Mutations at the interface of a nanobody and a Cystobacterineae RNA binding protein

The starting design was a 119-residue nanobody that lay across a helix and the neighbouring loops of its target, an RNA binding protein from Cystobacterineae. All structures and binding effects described here were predicted by computation, and experiments might show otherwise.

Target sequence, possibly one domain of the protein: MPLNGKQRRALRAKGHHLEPVVIVGQSGVTEGLLSAVEQALKDHELIKVKINEGPETRHEAADRLAEGTSSELAQLLGRTALLFKARKKDSAFDDITGHSTQSPREPKPAARRPAARKSGARKSAPRRKSPTR

Starting nanobody sequence: QVQLVESGGGLVQAGGSLRLSCTASGRGAGIVTAAWFRQAPGKEREFLATVFMESGVTYYMDSVKGRFTISRDKGKNTVYLQMDSLKPEDTAVYYCTARVSRDDYRTYWGQGTQVTVSS

This is the structural model for those sequences.
């Protein structure tokens, strides 16, 4: 699913001090570059790529980087692209992607079966909007 | 507490070769991604190459592709830069960098090692 504005803002905050792991050179966004970016996303999930040179505009290069790696472009600031792709397992970003909310390891513990059913107010379940609890 | 220690720099004649090494030490210092940069006097720092420690995937800037080779030895927690066919314009301070955790956002830098290529 695409990132929402809150998620993008949180990723930008976490990525603010990152240094680029890979830099686009004169050949532009090549298959070799895409392979390296894909590996960096697998290893780090949130990375910067600097777009120093190449035949593409910075916007075209950033779009190709995200599309070619199936990642999200969280920010393009000047010539630096912030890319994000959560690992399916052991993601460090579950608190942003919503995977770190309470685990549904067990069914809702709330309702004890009443011994006899009777009409009465039911308390609503706690809200599940918080990204981390 | 992570330290990168570089070695292998020196003076070499044009056409010669040097091998730089960079070893990470300290708690949690297992290299995940490493790169080499260089900076010549009066110039901006230049990215050269990256290696991914587990996969062995490499990436090179066009300026050094074919002449420089980045490699790793996981068992020694060490990254290398083999520099062949050196030219006077390769004269610079060479820096190793690394990220040492998938969850640590910091990039660690070595102290730099001088490479001087004489004509």
């Amino acid at each position: 699913m695409p990132l929402n504005g809150k998620q993008r803002r949180a990723l930008r905050a976490k990525g603010h001090h990152l240094e680029p792991v890979v830099i686009v050179g004169q050949s532009g966004v090549t298959e070799g570059l895409l392979s390296a970016v894909e590996q960096a996303l697998k290893d780090h999930e949130l990375i910067k790529v600097k777009i120093n040179e190449g035949p593409e505009t910075r916007h075209e290069a950033a779009d190709r980087l995200a599309e070619g790696t199936s990642s999200e472009l969280a920010q393009l600031l000047g010539r630096t692209a912030l890319l994000f792709k959560a690992r399916k397992k052991d993601s460090a970003f579950d608190d942003i992607t919503g995977h770190s909310t309470q685990s549904p390891r067990e069914p809702k513990p709330a309702a004890r079966r009443p011994a006899a059913r009777k009409s009465g107010a039911r308390k609503s379940a706690p809200r599940r909007k918080s990204p981390t609890r | 507490q992570v330290q990168l220690v570089e070695s292998g720099g020196g003076l070499v004649q044009a056409g010669g070769s040097l091998r730089l090494s960079c070893t990470a030490s300290g708690r949690g210092a297992g290299i995940v991604t490493a790169a080499w940069f260089r900076q010549a006097p009066g110039k901006e720092r230049e990215f050269l190459a990256t290696v991914f420690m587990e996969s062995g995937v490499t990436y090179y800037m066009d300026s050094v592709k074919g002449r420089f080779t980045i490699s790793r030895d996981k068992g020694k927690n060490t990254v290398y830069l083999q520099m062949d066919s050196l030219k006077p314009e390769d004269t610079a301070v060479y820096y190793c960098t690394a990220r040492v955790s998938r969850d640590d956002y910091r990039t660690y830098w070595g102290q730099g090692t001088q490479v001087t290529v004489s004509s």

Residues are numbered sequentially along each chain, not by an antibody convention. The nanobody's CDR2 loop covered the target helix around A36, Q39 and A40, while CDR1 met target D43 and H44. CDR3 reached target E19, H44, R87 and F93. The framework also took part, with binder F47 and M61 against target I23, and binder D62 and W109 hydrogen bonded to target S27 and E19, respectively. Each variant was made by mutating the parent sequence, meaning the best nanobody at that point.

1. The CDR2 mutation F52→Q greatly reduced predicted binding. The phenylalanine had rested against A36, Q39 and A40 of the target helix, and the variant could not be placed reliably on the target. Alanines a turn apart offer a shallow, nonpolar surface, which probably suited a flat ring better than a flexible, polar amide.

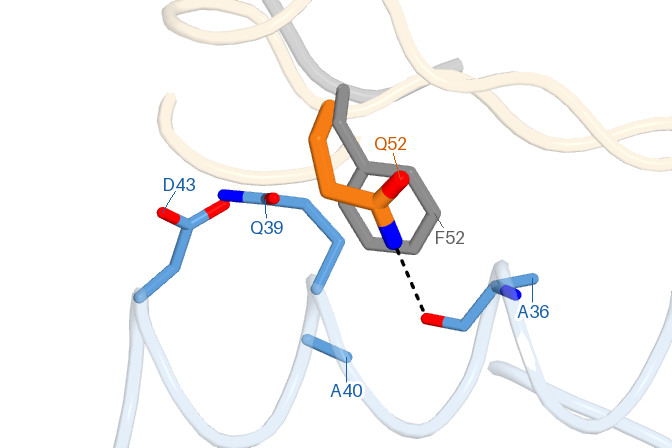
F52→Q beside target A36, Q39, A40 and D43, with the old side chain in gray, the new one in orange and target residues in blue. Only one of the repeated predictions is pictured each time, with dashes for its possible hydrogen bonds; the text follows the consensus of the predictions, so the two can differ.

2. Predicted binding also fell sharply with T50→Y in CDR2. The threonine had formed a hydrogen bond to the backbone of target V21, whereas the tyrosine variant had no dependable binding orientation. Both side chains carry a hydroxyl, but tyrosine holds it beyond a bulky ring, for which there may have been no room.

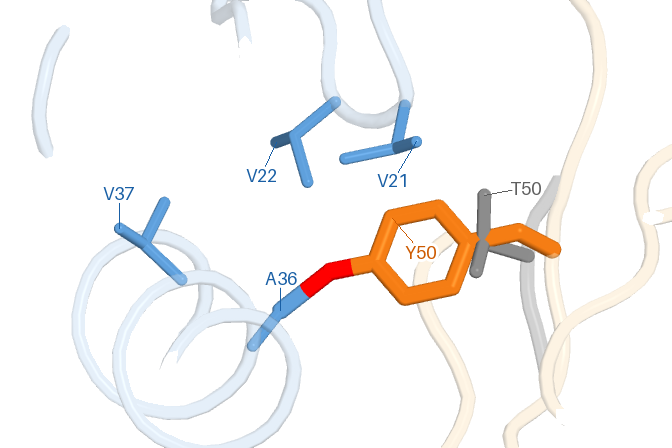
T50→Y near target V21, V22, A36 and V37.

3. Combining F52→L and Y59→R in CDR2 with R102→P in CDR3 strongly reduced predicted binding. Binder F52 had covered the helix, Y59 had lain against target V22, G32, L33 and A36 while hydrogen bonding to the I23 backbone, and binder R102 had touched target R87. The new arrangement was uncertain. Losing both aromatic rings was a plausible cause, although proline could also have distorted CDR3.

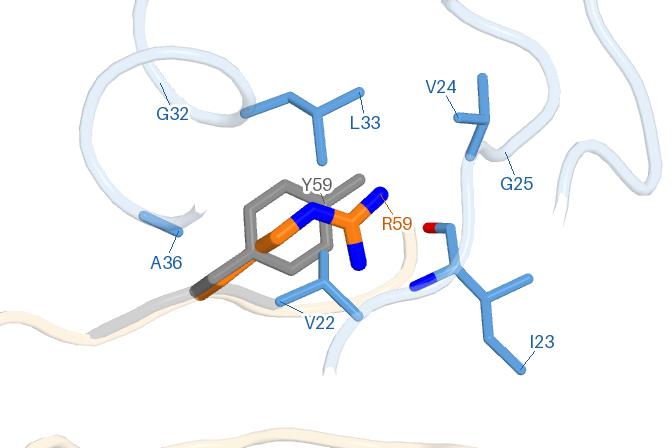
Y59→R, with the variant laid onto the parent's pose, among target V22, I23, G32, L33 and A36.

4. With Y105→V in CDR3, predicted binding was reduced. The tyrosine had leaned against target F93, but the valine's contacts could not be assigned with confidence. A short, branched side chain probably could not replace the reach and broad surface of an aromatic ring.

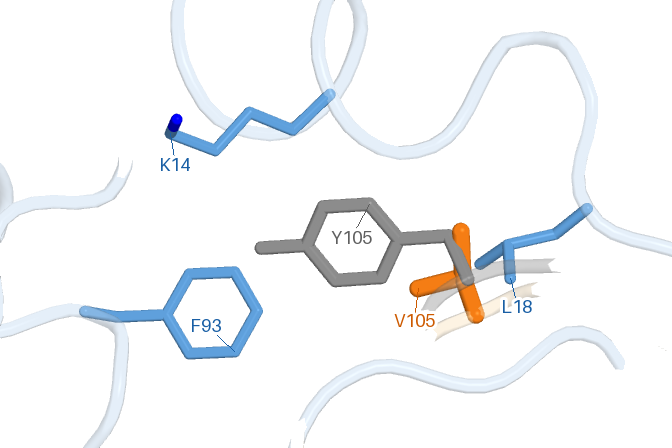
Y105→V with target K14, L18 and F93.

5. The conservative CDR2 mutation V57→L lowered predicted binding. Valine had sat against target Q39, and no trustworthy complex emerged with leucine. Because both are nonpolar, shape was the likelier issue: leucine extends farther and branches later, and may have fitted less well against the helix.

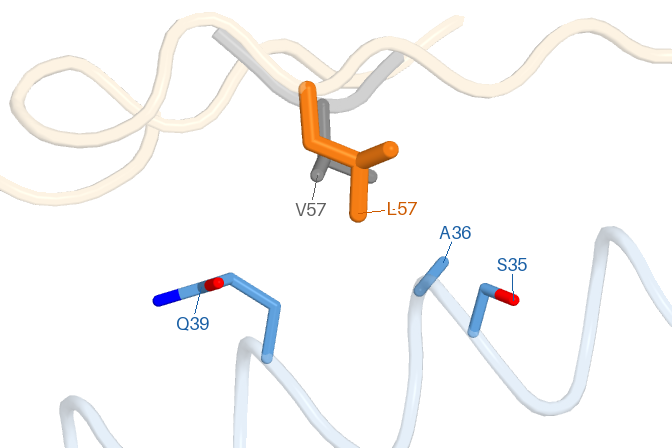
V57→L beside target S35, A36 and Q39.

6. A variant carrying Y59→L in CDR2 and S101→H in CDR3 showed reduced predicted binding. Binder S101 had made no lasting contact, whereas Y59 had combined nonpolar packing with a hydrogen bond to the backbone of target I23. The variant's position was unresolved. Leucine lacks both the ring and the hydroxyl, making it the likelier cause, although the histidine was not tested alone.

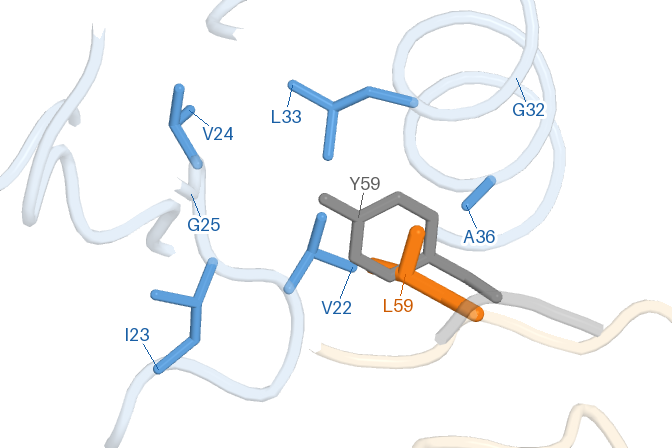
Y59→L among target V22, I23, G32, L33 and A36.

7. Together, T33→Y in CDR1 and R99→F in CDR3 reduced predicted binding. Both original residues had touched target H44, with the threonine also hydrogen bonding to it. The variant found no reliable placement. The new rings may have crowded the histidine or cost that bond, but their separate effects could not be read from this pair.

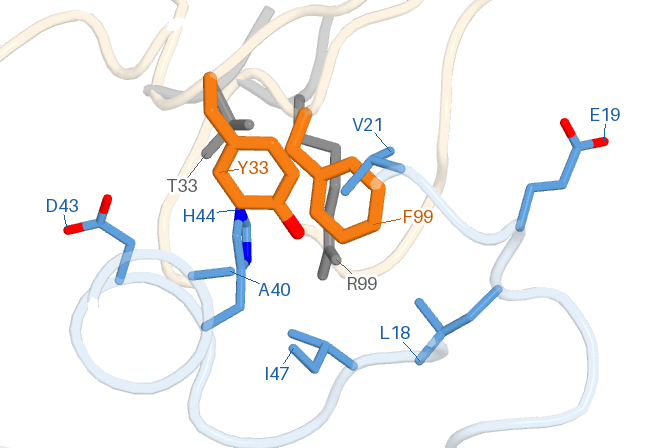
T33→Y and R99→F near target E19, V21, D43 and H44.

8. Predicted binding was reduced by T107→V in CDR3. Valine lay against target E19 as threonine had, while binder W109 lost its packing against the same glutamate. The mutation exchanged a hydroxyl for a methyl group with little change in size, suggesting that the charged glutamate preferred a polar neighbour.

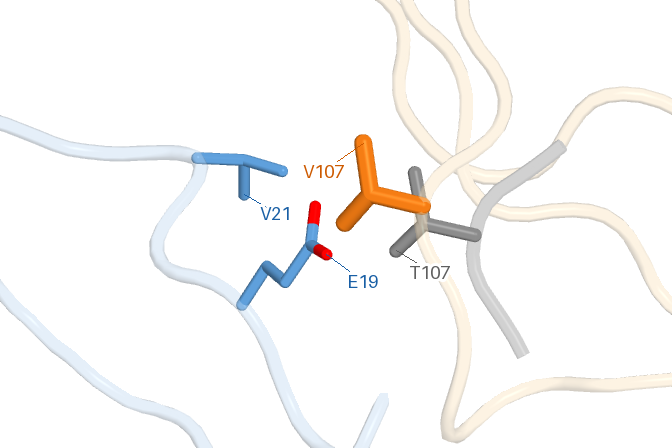
T107→V beside target E19 and V21.

9. Pairing V32→S in CDR1 with R102→Y in CDR3 caused a large reduction in predicted binding. The valine had contacted target D43 and H44, and the arginine had sat close to the similarly charged target R87. No credible pose remained to show the new contacts. Any relief of repulsion was apparently outweighed, perhaps by lost valine packing or by the tyrosine's bulk.

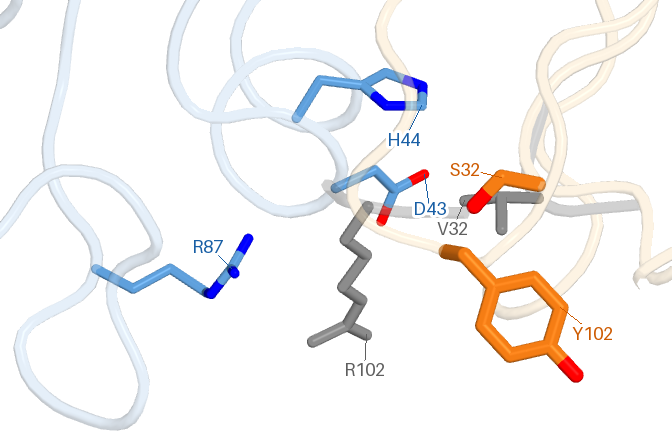
V32→S and R102→Y with target D43, H44 and R87.

10. The combination of E54→S in CDR2 and T107→S in CDR3 improved predicted binding, and this variant became the parent sequence. Binder E54 had lacked a steady contact, while S54 grazed target Q39 and D43. Removing a negative charge near D43 may have helped, though neither mutation was isolated. Binder S107 kept a hydroxyl and stayed against target E19. Binder W109 again lost its packing there, so that loss alone was unlikely to explain variant 8.

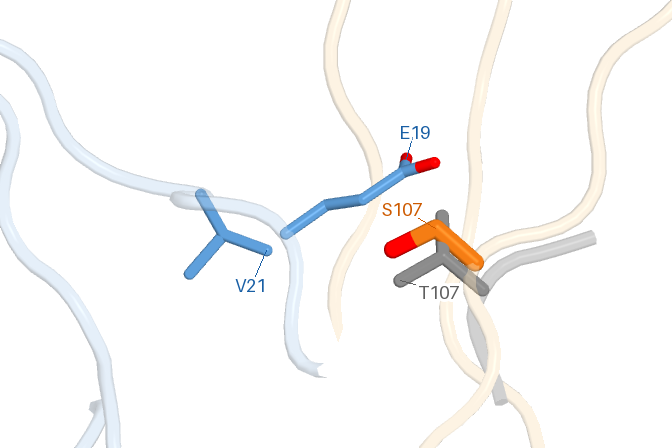
T107→S beside target E19 and V21.

11. Predicted binding improved with R99→F, R102→K and Y105→F in CDR3, and all were carried into the parent sequence. Binder F99 retained the contact with target H44 and added E19 and V21. Binder K102 made no steady contact, ending the close approach to the positive target R87. Binder F105 touched target K14 as well as L18 and F93, which tyrosine had met in the previous parent. Broader packing and less repulsion were both plausible contributors. The result also showed that F99, present in variant 7, could be accommodated when T33 was kept.

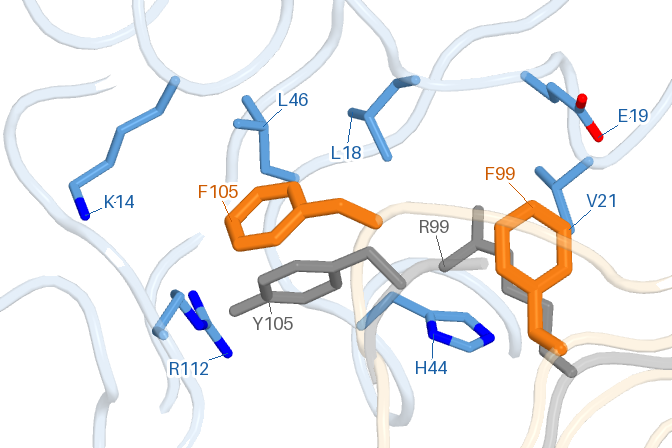
R99→F and Y105→F among target K14, L18, E19, V21 and H44.

12. Introducing T50→E and F52→R into CDR2 greatly reduced predicted binding. In the parent, T50 only brushed target V21, while binder F52 still covered target A36, Q39 and A40. The variant could not be positioned with confidence. Burying charges against a largely nonpolar surface was probably costly, consistent with the sensitivity of both positions in variants 1 and 2.

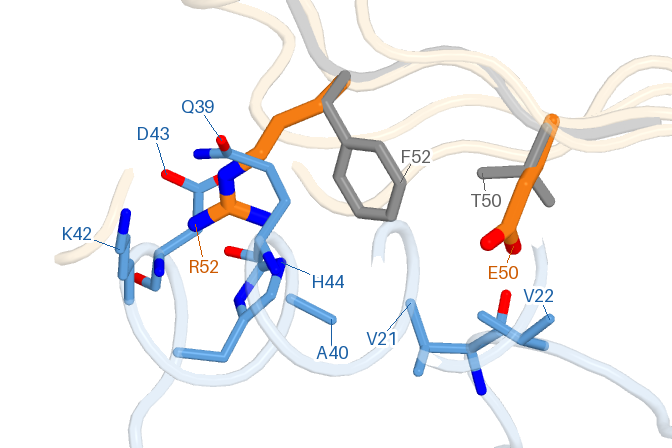
T50→E and F52→R, with the variant laid onto the parent's pose, near target V21, V22, Q39, A40 and D43.

13. Predicted binding dropped steeply with V32→D in CDR1 and F99→Q in CDR3. Binder D32 kept the contact with target H44 but lost D43, possibly through repulsion between the carboxylates. Binder Q99 still touched target V21 and formed a hydrogen bond to H44, but lost the ring's packing against E19 and H44. Binder S55 also lost its packing against target Q39. The new bond evidently did not compensate for these changes.

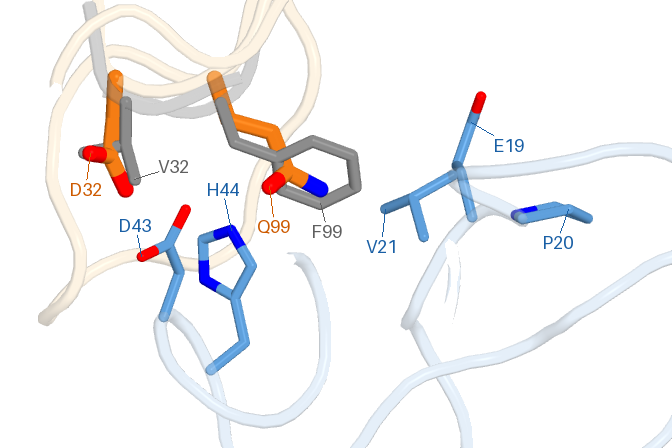
V32→D and F99→Q with target E19, V21, D43 and H44.

14. The CDR2 mutations S54→D and V57→G reduced predicted binding. Where serine had lightly touched target Q39 and D43, aspartate placed a negative charge close to that of D43. Glycine gave up valine's slight contact with target A36 and Q39, and binder S55 lost its hydrogen bond to Q39. Repulsion would agree with variant 10, although a more flexible loop could also have contributed.

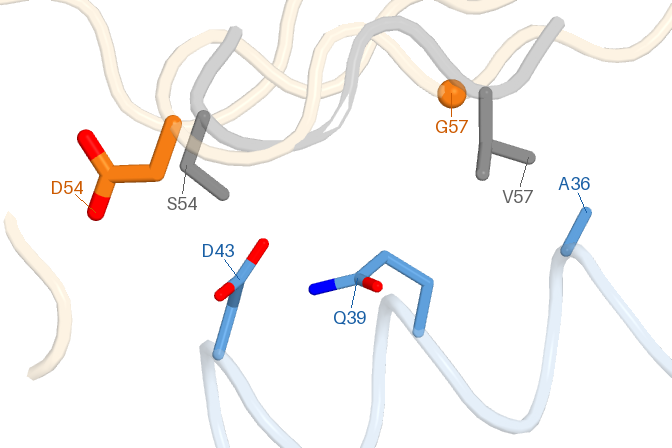
S54→D and V57→G beside target A36, Q39 and D43.

15. With S107→R in CDR3, predicted binding improved, and the mutation joined the parent sequence. Serine had simply rested against target E19. Arginine kept that contact and added a salt bridge to E19 and a hydrogen bond to the backbone of target P20. Elsewhere, binder S54 gained a hydrogen bond to target Q39, and binder Y59 lost contact with target V22. Arginine's reach and complementary charge probably accounted for the gain.

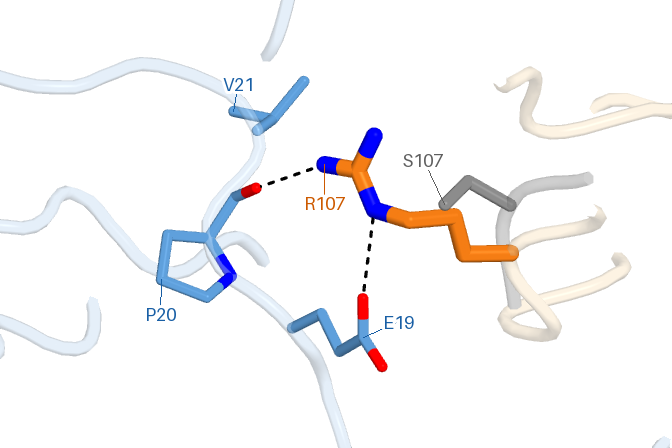
S107→R beside target E19, P20 and V21.

16. A variant with T50→F and S55→Y in CDR2 and K102→H in CDR3 had greatly reduced predicted binding. Binder T50 had skimmed target V21 and V22, binder S55 had touched and hydrogen bonded to target Q39, and binder K102 had lacked a stable partner. The new contacts were uncertain. Large rings in place of small side chains may have obstructed CDR2, as suggested for position 50 by variant 2.

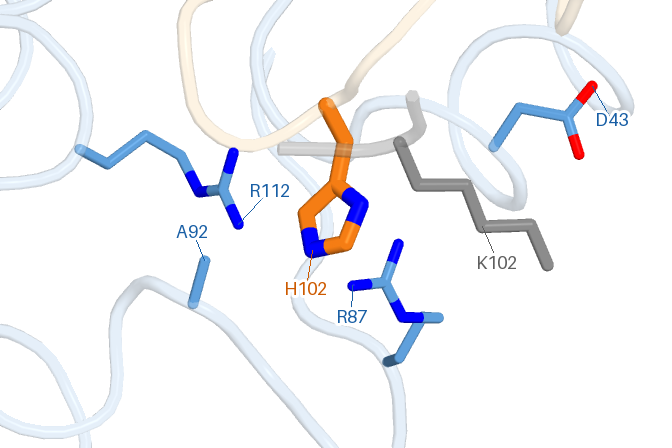
K102→H, with the variant laid onto the parent's pose, near target D43, R87, A92 and R112.

The best design was variant 15, which differed from the start by E54→S, R99→F, R102→K, Y105→F and T107→R. Its predicted binding was greatly improved over the starting design, and its interface was modelled with confidence.

Final nanobody sequence: QVQLVESGGGLVQAGGSLRLSCTASGRGAGIVTAAWFRQAPGKEREFLATVFMSSGVTYYMDSVKGRFTISRDKGKNTVYLQMDSLKPEDTAVYYCTAFVSKDDFRRYWGQGTQVTVSS

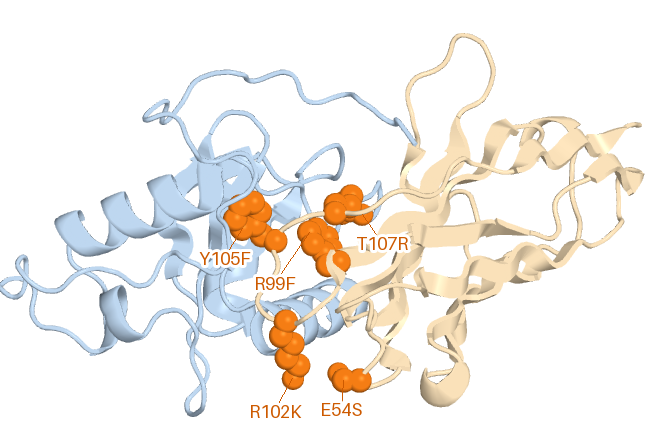
The whole final complex, with the target in pale blue, the binder in pale orange and side chains that differ from the start as orange spheres.

Along the target helix, the predictions favored aromatic residues at binder positions 52 and 59: phenylalanine over target A36, Q39 and A40, and tyrosine against L33 and A36 with a hydrogen bond to the I23 backbone. Around these they favored compact side chains, with binder S54 and S55 hydrogen bonding to target Q39, binder V57 beside it, and binder V32 and T33 meeting target H44. Framework residues F47, M61 and D62 held the target loop from I23 to S27, but were never varied.

In CDR3, the clearest preference was for arginine at 107, opposite target E19. The predictions also favored, as a group, binder F99 against target V21 and H44, binder F105 against target L18, and binder K102 clear of target R87. They argued against bulk at binder position 50, loss of the rings at 52, 59 or 105, leucine at 57 and valine at 107. On the weaker evidence of combined mutations, they also disfavored polar replacements for binder V32 and acidic side chains near target D43.